# Editing a nanobody against a HIT domain protein

The target was a HIT domain-containing protein from Nocardioides.

Target sequence: MSATSDDCIFCTIVAGEIPADVIGRSEHAIAFKDLNPQAPFHALVVPLDHHENVAASAAADPAVIGHLVALADTVARESGNPDYRLVANTGAAVGQSVFHTHFHVLGGSSRMSESLI

Starting nanobody, numbered sequentially along the chain: QVQLVESGGGLVQAGGSLRLSCAASGNGFYIPAMGWYRQTPGSQRELVATISRGFAPDAGNTNYVDSVKGRFTISGDNAKNTVYLQMSSLKPEDTAVYYCNLDAILLRKREEYDYWGQGTQVTVSS

Every outcome here came from scoring the interface of a predicted structure, so neither structures nor binding were measured.

## 1. Ala56→Thr

The first mutant changed Ala56, in the nanobody's CDR2 loop, to threonine. The alanine only grazed target residues Asp34, Gln38, His42 and His104. The modelled interface deteriorated, so the starting design remained the template, the best design so far and the basis for the next edit. No reliable pose emerged, perhaps because a branched side chain was too bulky for that spot.

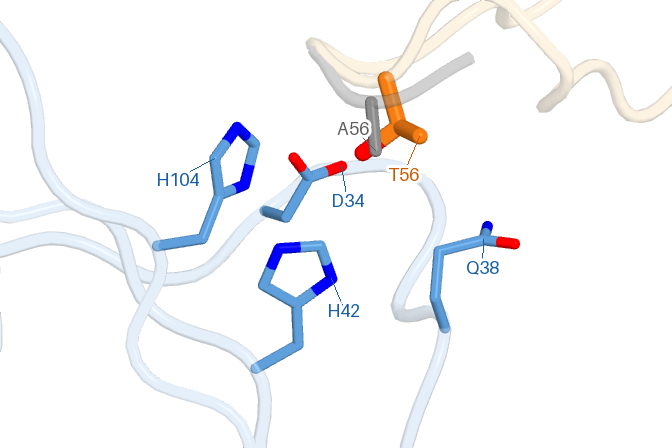
Ala56→Thr, with the old side chain in gray, the new one in orange, and target Asp34, Gln38, His42 and His104 in blue. The close-ups each come from a single predicted structure, whose polar contacts are dashed; the description keeps to bonds found in a majority of the models.

## 2. Phe55→Met

Phe55 in CDR2 packed against the target's Phe10, Asp34, Leu35, Leu44 and Val98 and made a backbone hydrogen bond to Asp34. With methionine in its place, the modelled interface deteriorated, and the edit was dropped. The mutant could not be placed with confidence. A flexible chain probably filled this largely hydrophobic patch less well than a flat, rigid ring.

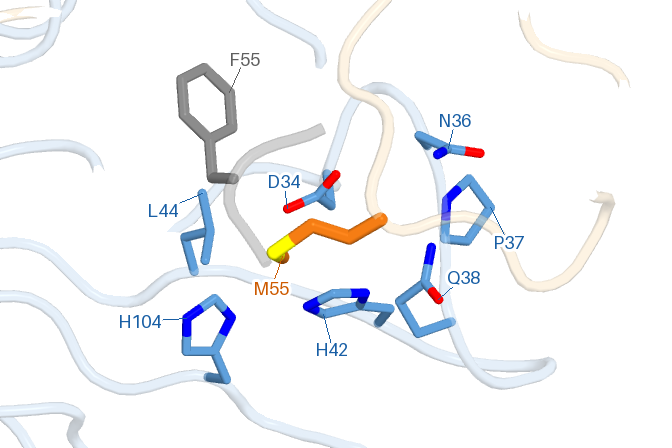
Phe55→Met laid onto the template's pose, near target residues including Asp34, His42 and Leu44.

## 3. Phe29→Gln, Tyr30→Lys and Phe55→Leu

This mutant replaced Phe55 along with two CDR1 aromatics: Phe29, which lay against target Asp7, Cys8 and Ile9, and Tyr30, which met target Ser97 and Val98. The modelled interface deteriorated, leaving the template as it was. There was no trustworthy pose. Removing three rings plausibly cost hydrophobic packing, though no single edit could be blamed.

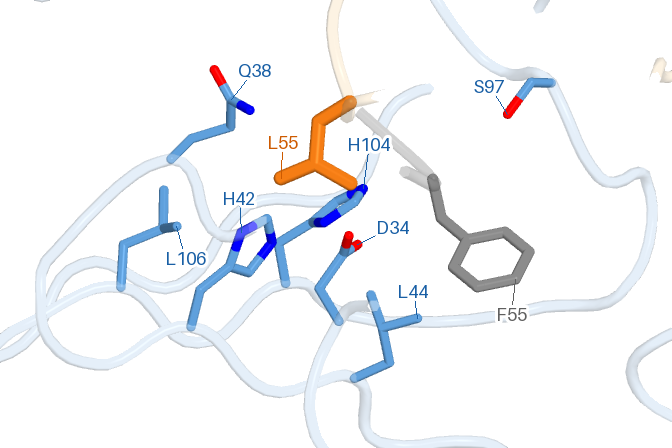
Phe55→Leu laid onto the template's pose, near target residues including Asp34, Leu44 and Ser97.

## 4. Ser52→Arg

Ser52 in CDR2 made only slight contact with target Leu35 and Asn36. Arginine improved the modelled interface, and this mutant became the template. The new side chain touched the same residues just as lightly, but the binder's Asp58 gained a hydrogen bond to target Gln38. The benefit may therefore have been indirect, through the way the loop sat.

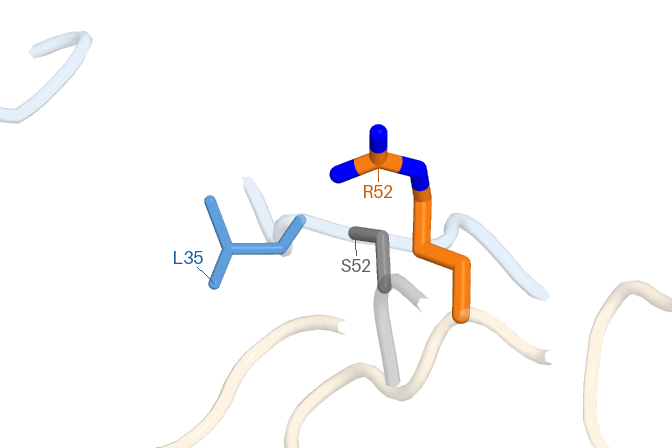
Ser52→Arg beside target Leu35.

## 5. Leu107→Ile

In the new template, Leu107 in CDR3 rested on target Asp7, Cys8 and Ile9. Swapping it for isoleucine left the modelled interface essentially unchanged, and the template kept leucine. Isoleucine met the same residues, as might be expected of an equally large hydrophobic side chain with a different branch point.

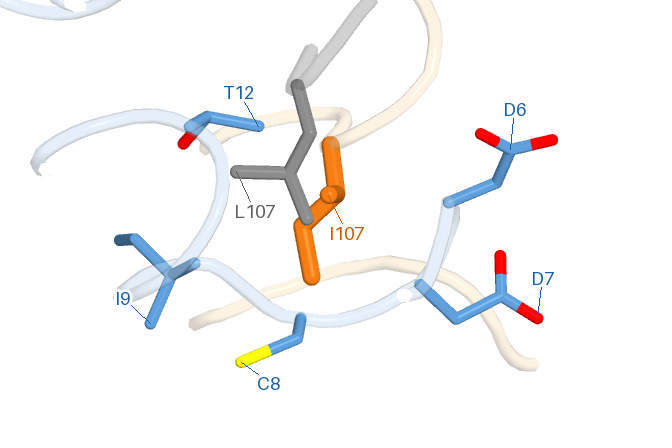
Leu107→Ile with target Asp6, Asp7, Cys8, Ile9 and Thr12.

## 6. Ala56→Pro

The binder's Ala56, still brushing target Asp34, Gln38, His42 and His104, became proline. The modelled interface deteriorated sharply, and alanine stayed. No dependable pose was found. Proline restricts the backbone and removes its amide hydrogen, which may have distorted CDR2. Together with the threonine result, this suggested a need for a small, undemanding residue.

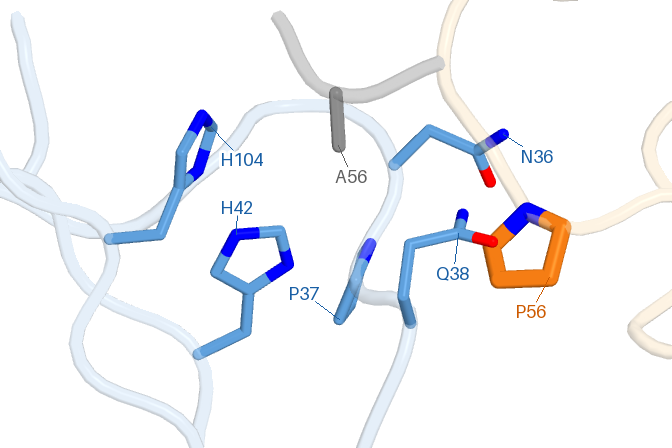
Ala56→Pro laid onto the template's pose, with target Asn36, Pro37, Gln38, His42 and His104.

## 7. Arg53→Met

Methionine replaced Arg53, a CDR2 residue that only skimmed target Leu35 and Asn36. A large deterioration of the modelled interface followed, and the edit was discarded. The mutant had no convincing placement. Arginine's sparse contacts did not explain so large an effect, although its charge may have mattered.

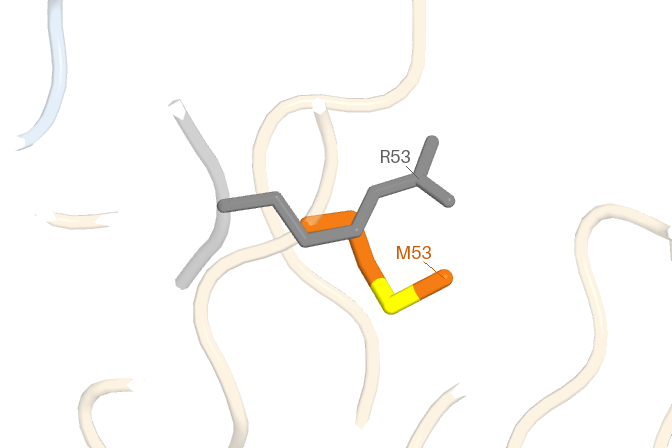
Arg53→Met laid onto the template's pose, with no target residue close enough to draw.

## 8. Pro32→Tyr

Pro32 in CDR1 was by now scarcely in contact with target Leu35. When it became tyrosine, the modelled interface improved, and the edit joined Arg52 in the template. Tyr32 packed against Leu35, probably because its ring reached hydrophobic surface that proline left uncovered. CDR2 contacts shifted too: Arg52 gained a backbone hydrogen bond to target Asn36 and Ala56 settled against target Gln38, while Asp58 lost its hydrogen bonds to both and its packing against Gln38.

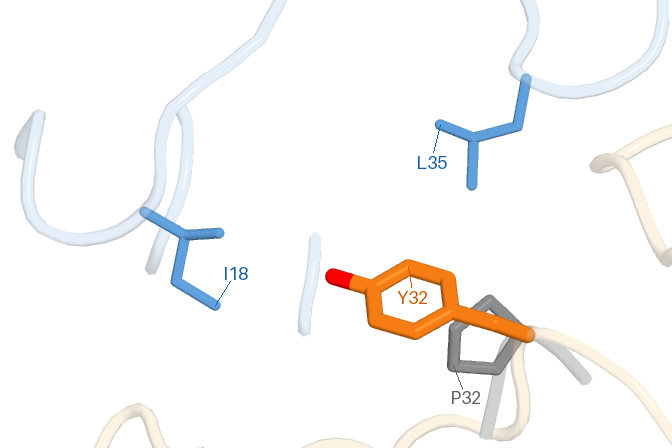
Pro32→Tyr with target Ile18 and Leu35.

## 9. Leu107→Ile

The isoleucine edit was repeated on the Tyr32 template, where Leu107 still lay against target Asp7, Cys8 and Ile9. The modelled interface deteriorated, so leucine was retained. Ile107 held on to Asp7 and Ile9 but lost Cys8, and the binder's Tyr32 no longer packed against target Leu35. Branching nearer the backbone may have nudged the nanobody in this setting, though it had been harmless earlier.

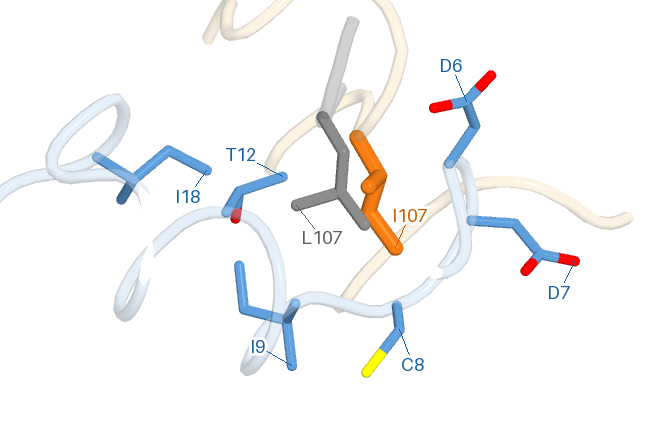
Leu107→Ile with target Asp6, Asp7, Cys8, Ile9, Thr12 and Ile18.

## 10. Gly54→Ser and Leu107→Ile

Here the isoleucine came with a serine in CDR2. Gly54 had lightly touched target Asp34, Leu35 and Asn36, while Leu107 covered target Asp7, Cys8 and Ile9. The pair improved the modelled interface, and both edits were carried forward.

Ser54 hydrogen-bonded to target Asp34 and packed against Gln38, and Ile107 kept leucine's partners. The binder's Tyr30 gained packing with target Val98, Arg53 took over from Arg52 the backbone hydrogen bond to target Asn36, and framework Asn61 bonded to target Gln38, against which Ala56 stopped packing. Since isoleucine alone had hurt this same template, serine was the likely source of the gain, its small hydroxyl-bearing side chain suiting the nearby aspartate.

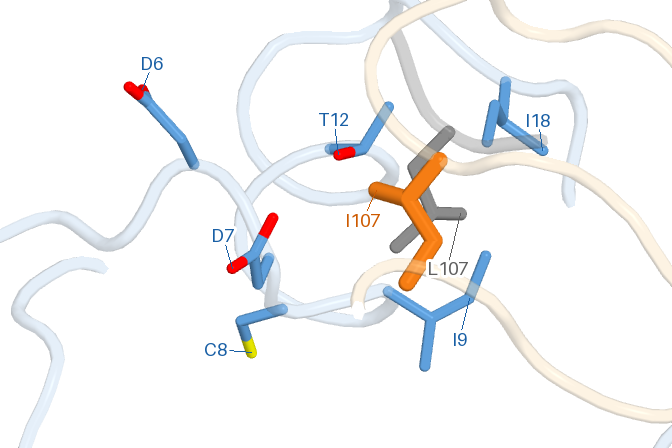
Leu107→Ile among target residues including Asp7, Cys8 and Ile9.

## 11. Arg53→Met

Methionine was tried again at binder position 53, where arginine now made a backbone hydrogen bond to target Asn36. The modelled interface deteriorated, and the template stood. Met53 preserved that bond, but the binder lost Tyr32's packing against target Leu35 and Asn61's hydrogen bond to target Gln38. Arginine thus seemed to support contacts beyond its own.

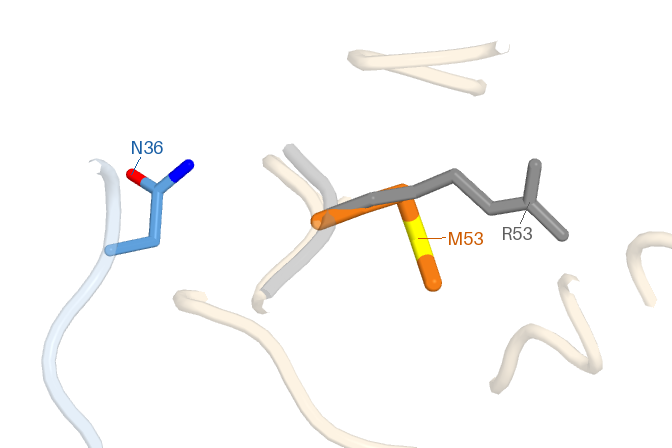
Arg53→Met beside target Asn36.

## 12. Arg53→Met, Ile105→Leu and Arg110→Lys

Two CDR3 edits accompanied the methionine. In the template, Arg53 bonded to target Asn36, Ile105 leaned on target Ile18, and Arg110 packed and formed a salt bridge with target Glu17. The modelled interface deteriorated greatly, and none of the edits was kept. With no reliable pose, new contacts could not be read. Met53 was a suspect, having done harm alone, but the other edits may have deepened the loss.

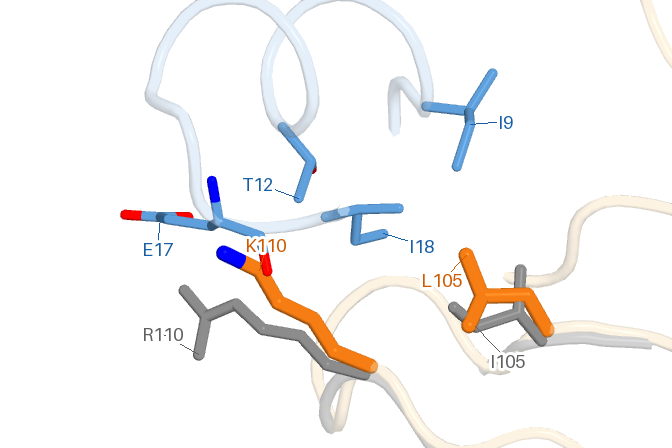
Arg110→Lys and Ile105→Leu laid onto the template's pose, with target Ile9, Thr12, Glu17 and Ile18.

## 13. Arg53→Met, Asp103→Asn and Ile105→Leu

This mutant again altered Arg53 and Ile105, the partners of target Asn36 and Ile18, and also neutralized Asp103, a CDR3 residue with no consistent target contact. The result was a steep deterioration of the modelled interface, so the template was unchanged. The pose was again uncertain. Met53 and Leu105 were common to both of these mutants, hinting that the combination was poorly tolerated, but leucine was never tested alone.

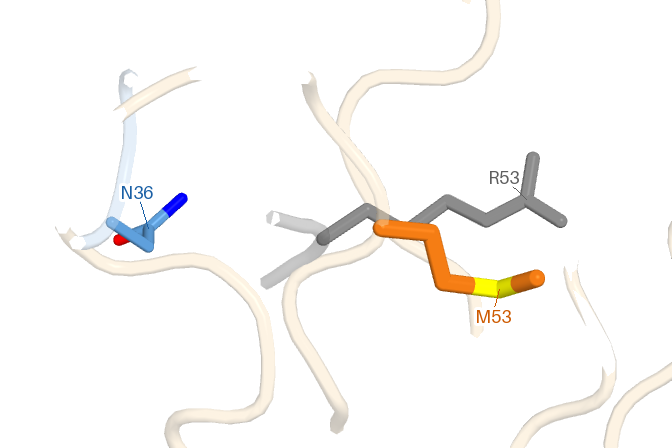
Arg53→Met laid onto the template's pose, beside target Asn36.

## 14. Asp103→Asn, Leu106→Ile and Arg110→Lys

All three edits lay in CDR3. Neither Asp103 nor Leu106 had a lasting contact with the target, whereas Arg110 was salt-bridged to target Glu17. The modelled interface improved, making this mutant the template.

Lys110 kept the salt bridge and packed against target Thr12 and Ile18 as well as Glu17, and the binder's Tyr32 gained contact with target Ile9. Asn103 and Ile106 still had no regular target partners. Lysine's slimmer tip may have let it lie closer while retaining the charge, but the other edits could have shaped the loop, so the credit belonged to the set.

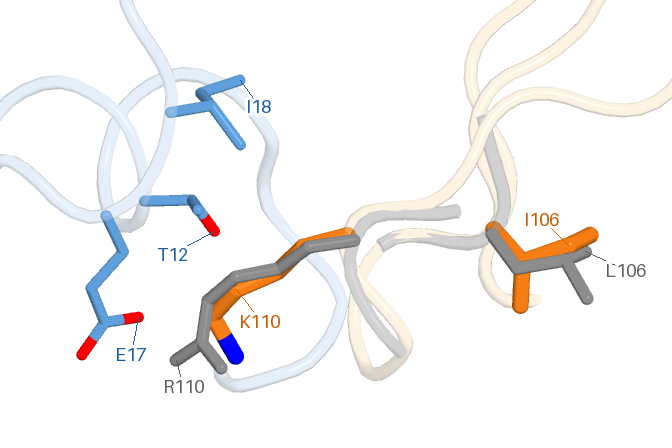
Arg110→Lys and Leu106→Ile with target Thr12, Glu17 and Ile18.

## 15. Arg53→Met

On the updated template, Arg53 still made its backbone hydrogen bond to target Asn36. Replacing it with methionine made the modelled interface deteriorate severely, and arginine remained. No confident placement was obtained. The revised CDR3 evidently did not make up for whatever arginine supplied, possibly charge or support for the loop.

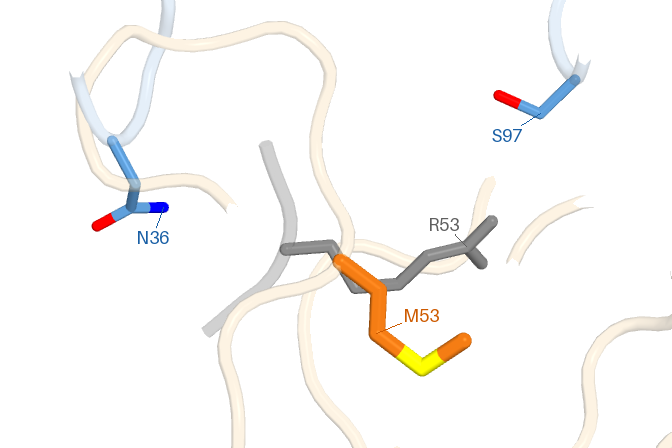
Arg53→Met laid onto the template's pose, with target Asn36 and Ser97.

## 16. Ser54→Met

The binder's Ser54, which hydrogen-bonded to target Asp34 and nestled against Asn36 and Gln38, became methionine. The modelled interface deteriorated markedly, so the template kept serine. The prediction gave no settled pose. Methionine lacks the hydroxyl and was probably too long for a polar niche that had accepted glycine and serine.

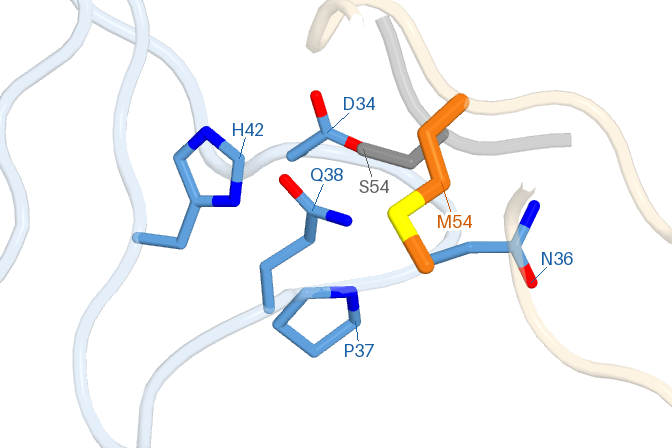
Ser54→Met laid onto the template's pose, with target Asp34, Asn36, Pro37, Gln38 and His42.

## 17. Arg53→Met and Asp58→Gly

Both edits fell in CDR2, where Arg53 bonded to target Asn36 and Asp58 no longer had a stable target contact. The modelled interface deteriorated, and neither was adopted. Met53 kept the backbone bond, and the binder's Ile105 gained packing against target Ile9. However, Tyr32 lost its packing with target Ile9 and Leu35, and Phe55 also lost Leu35. The setback was smaller than with methionine alone, so glycine's flexibility or the removal of a negative charge may have partly compensated.

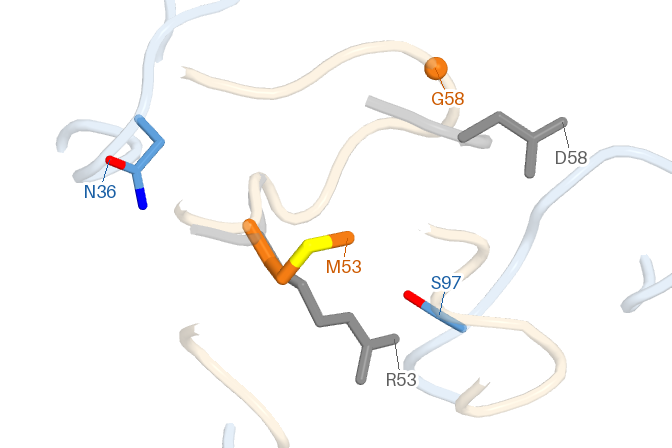
Arg53→Met and Asp58→Gly with target Asn36 and Ser97.

## The best design

Mutant 14 was the best overall, with a confidently modelled interface that had improved greatly over the start. It carried Pro32→Tyr, Ser52→Arg, Gly54→Ser, Asp103→Asn, Leu106→Ile, Leu107→Ile and Arg110→Lys.

Its sequence: QVQLVESGGGLVQAGGSLRLSCAASGNGFYIYAMGWYRQTPGSQRELVATIRRSFAPDAGNTNYVDSVKGRFTISGDNAKNTVYLQMSSLKPEDTAVYYCNLNAIIIRKKEEYDYWGQGTQVTVSS

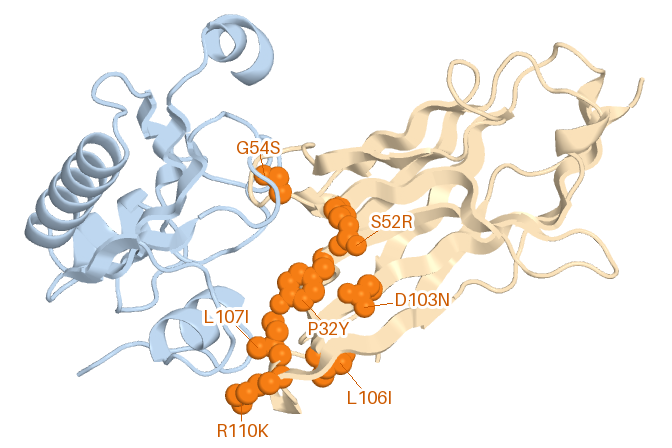
The whole final complex, with the target in pale blue, the binder in pale orange and the side chains that differ from the start as orange spheres.

## What this target wants from a binder

The predictions favored aromatic rings on the target's hydrophobic surface: binder Phe55 against target Phe10, Leu35, Leu44 and Val98, Tyr32 against Ile9 and Leu35, and Tyr30 against Ile9 and Val98.

Along the target's polar Asp34, Asn36 and Gln38, they favored small side chains and hydrogen bonds, with serine at binder position 54, alanine at 56 and framework Asn61 bonding alongside. Arginine was preferred at 52 and 53, for reasons that direct contacts did not fully explain.

In CDR3, the favored design paired hydrophobic packing with positive charge. Ile105 met target Ile18, and Ile107 met target Asp7, Cys8 and Ile9, where leucine also fitted. Arg108 and Lys110 formed salt bridges with target Asp7 and Glu17, respectively.

The predictions argued against removing the ring at binder position 55, putting threonine or proline at 56, or placing a long hydrophobic chain at 54. Most consistently, they disfavored methionine at 53: the modelled interface deteriorated in every mutant that carried it.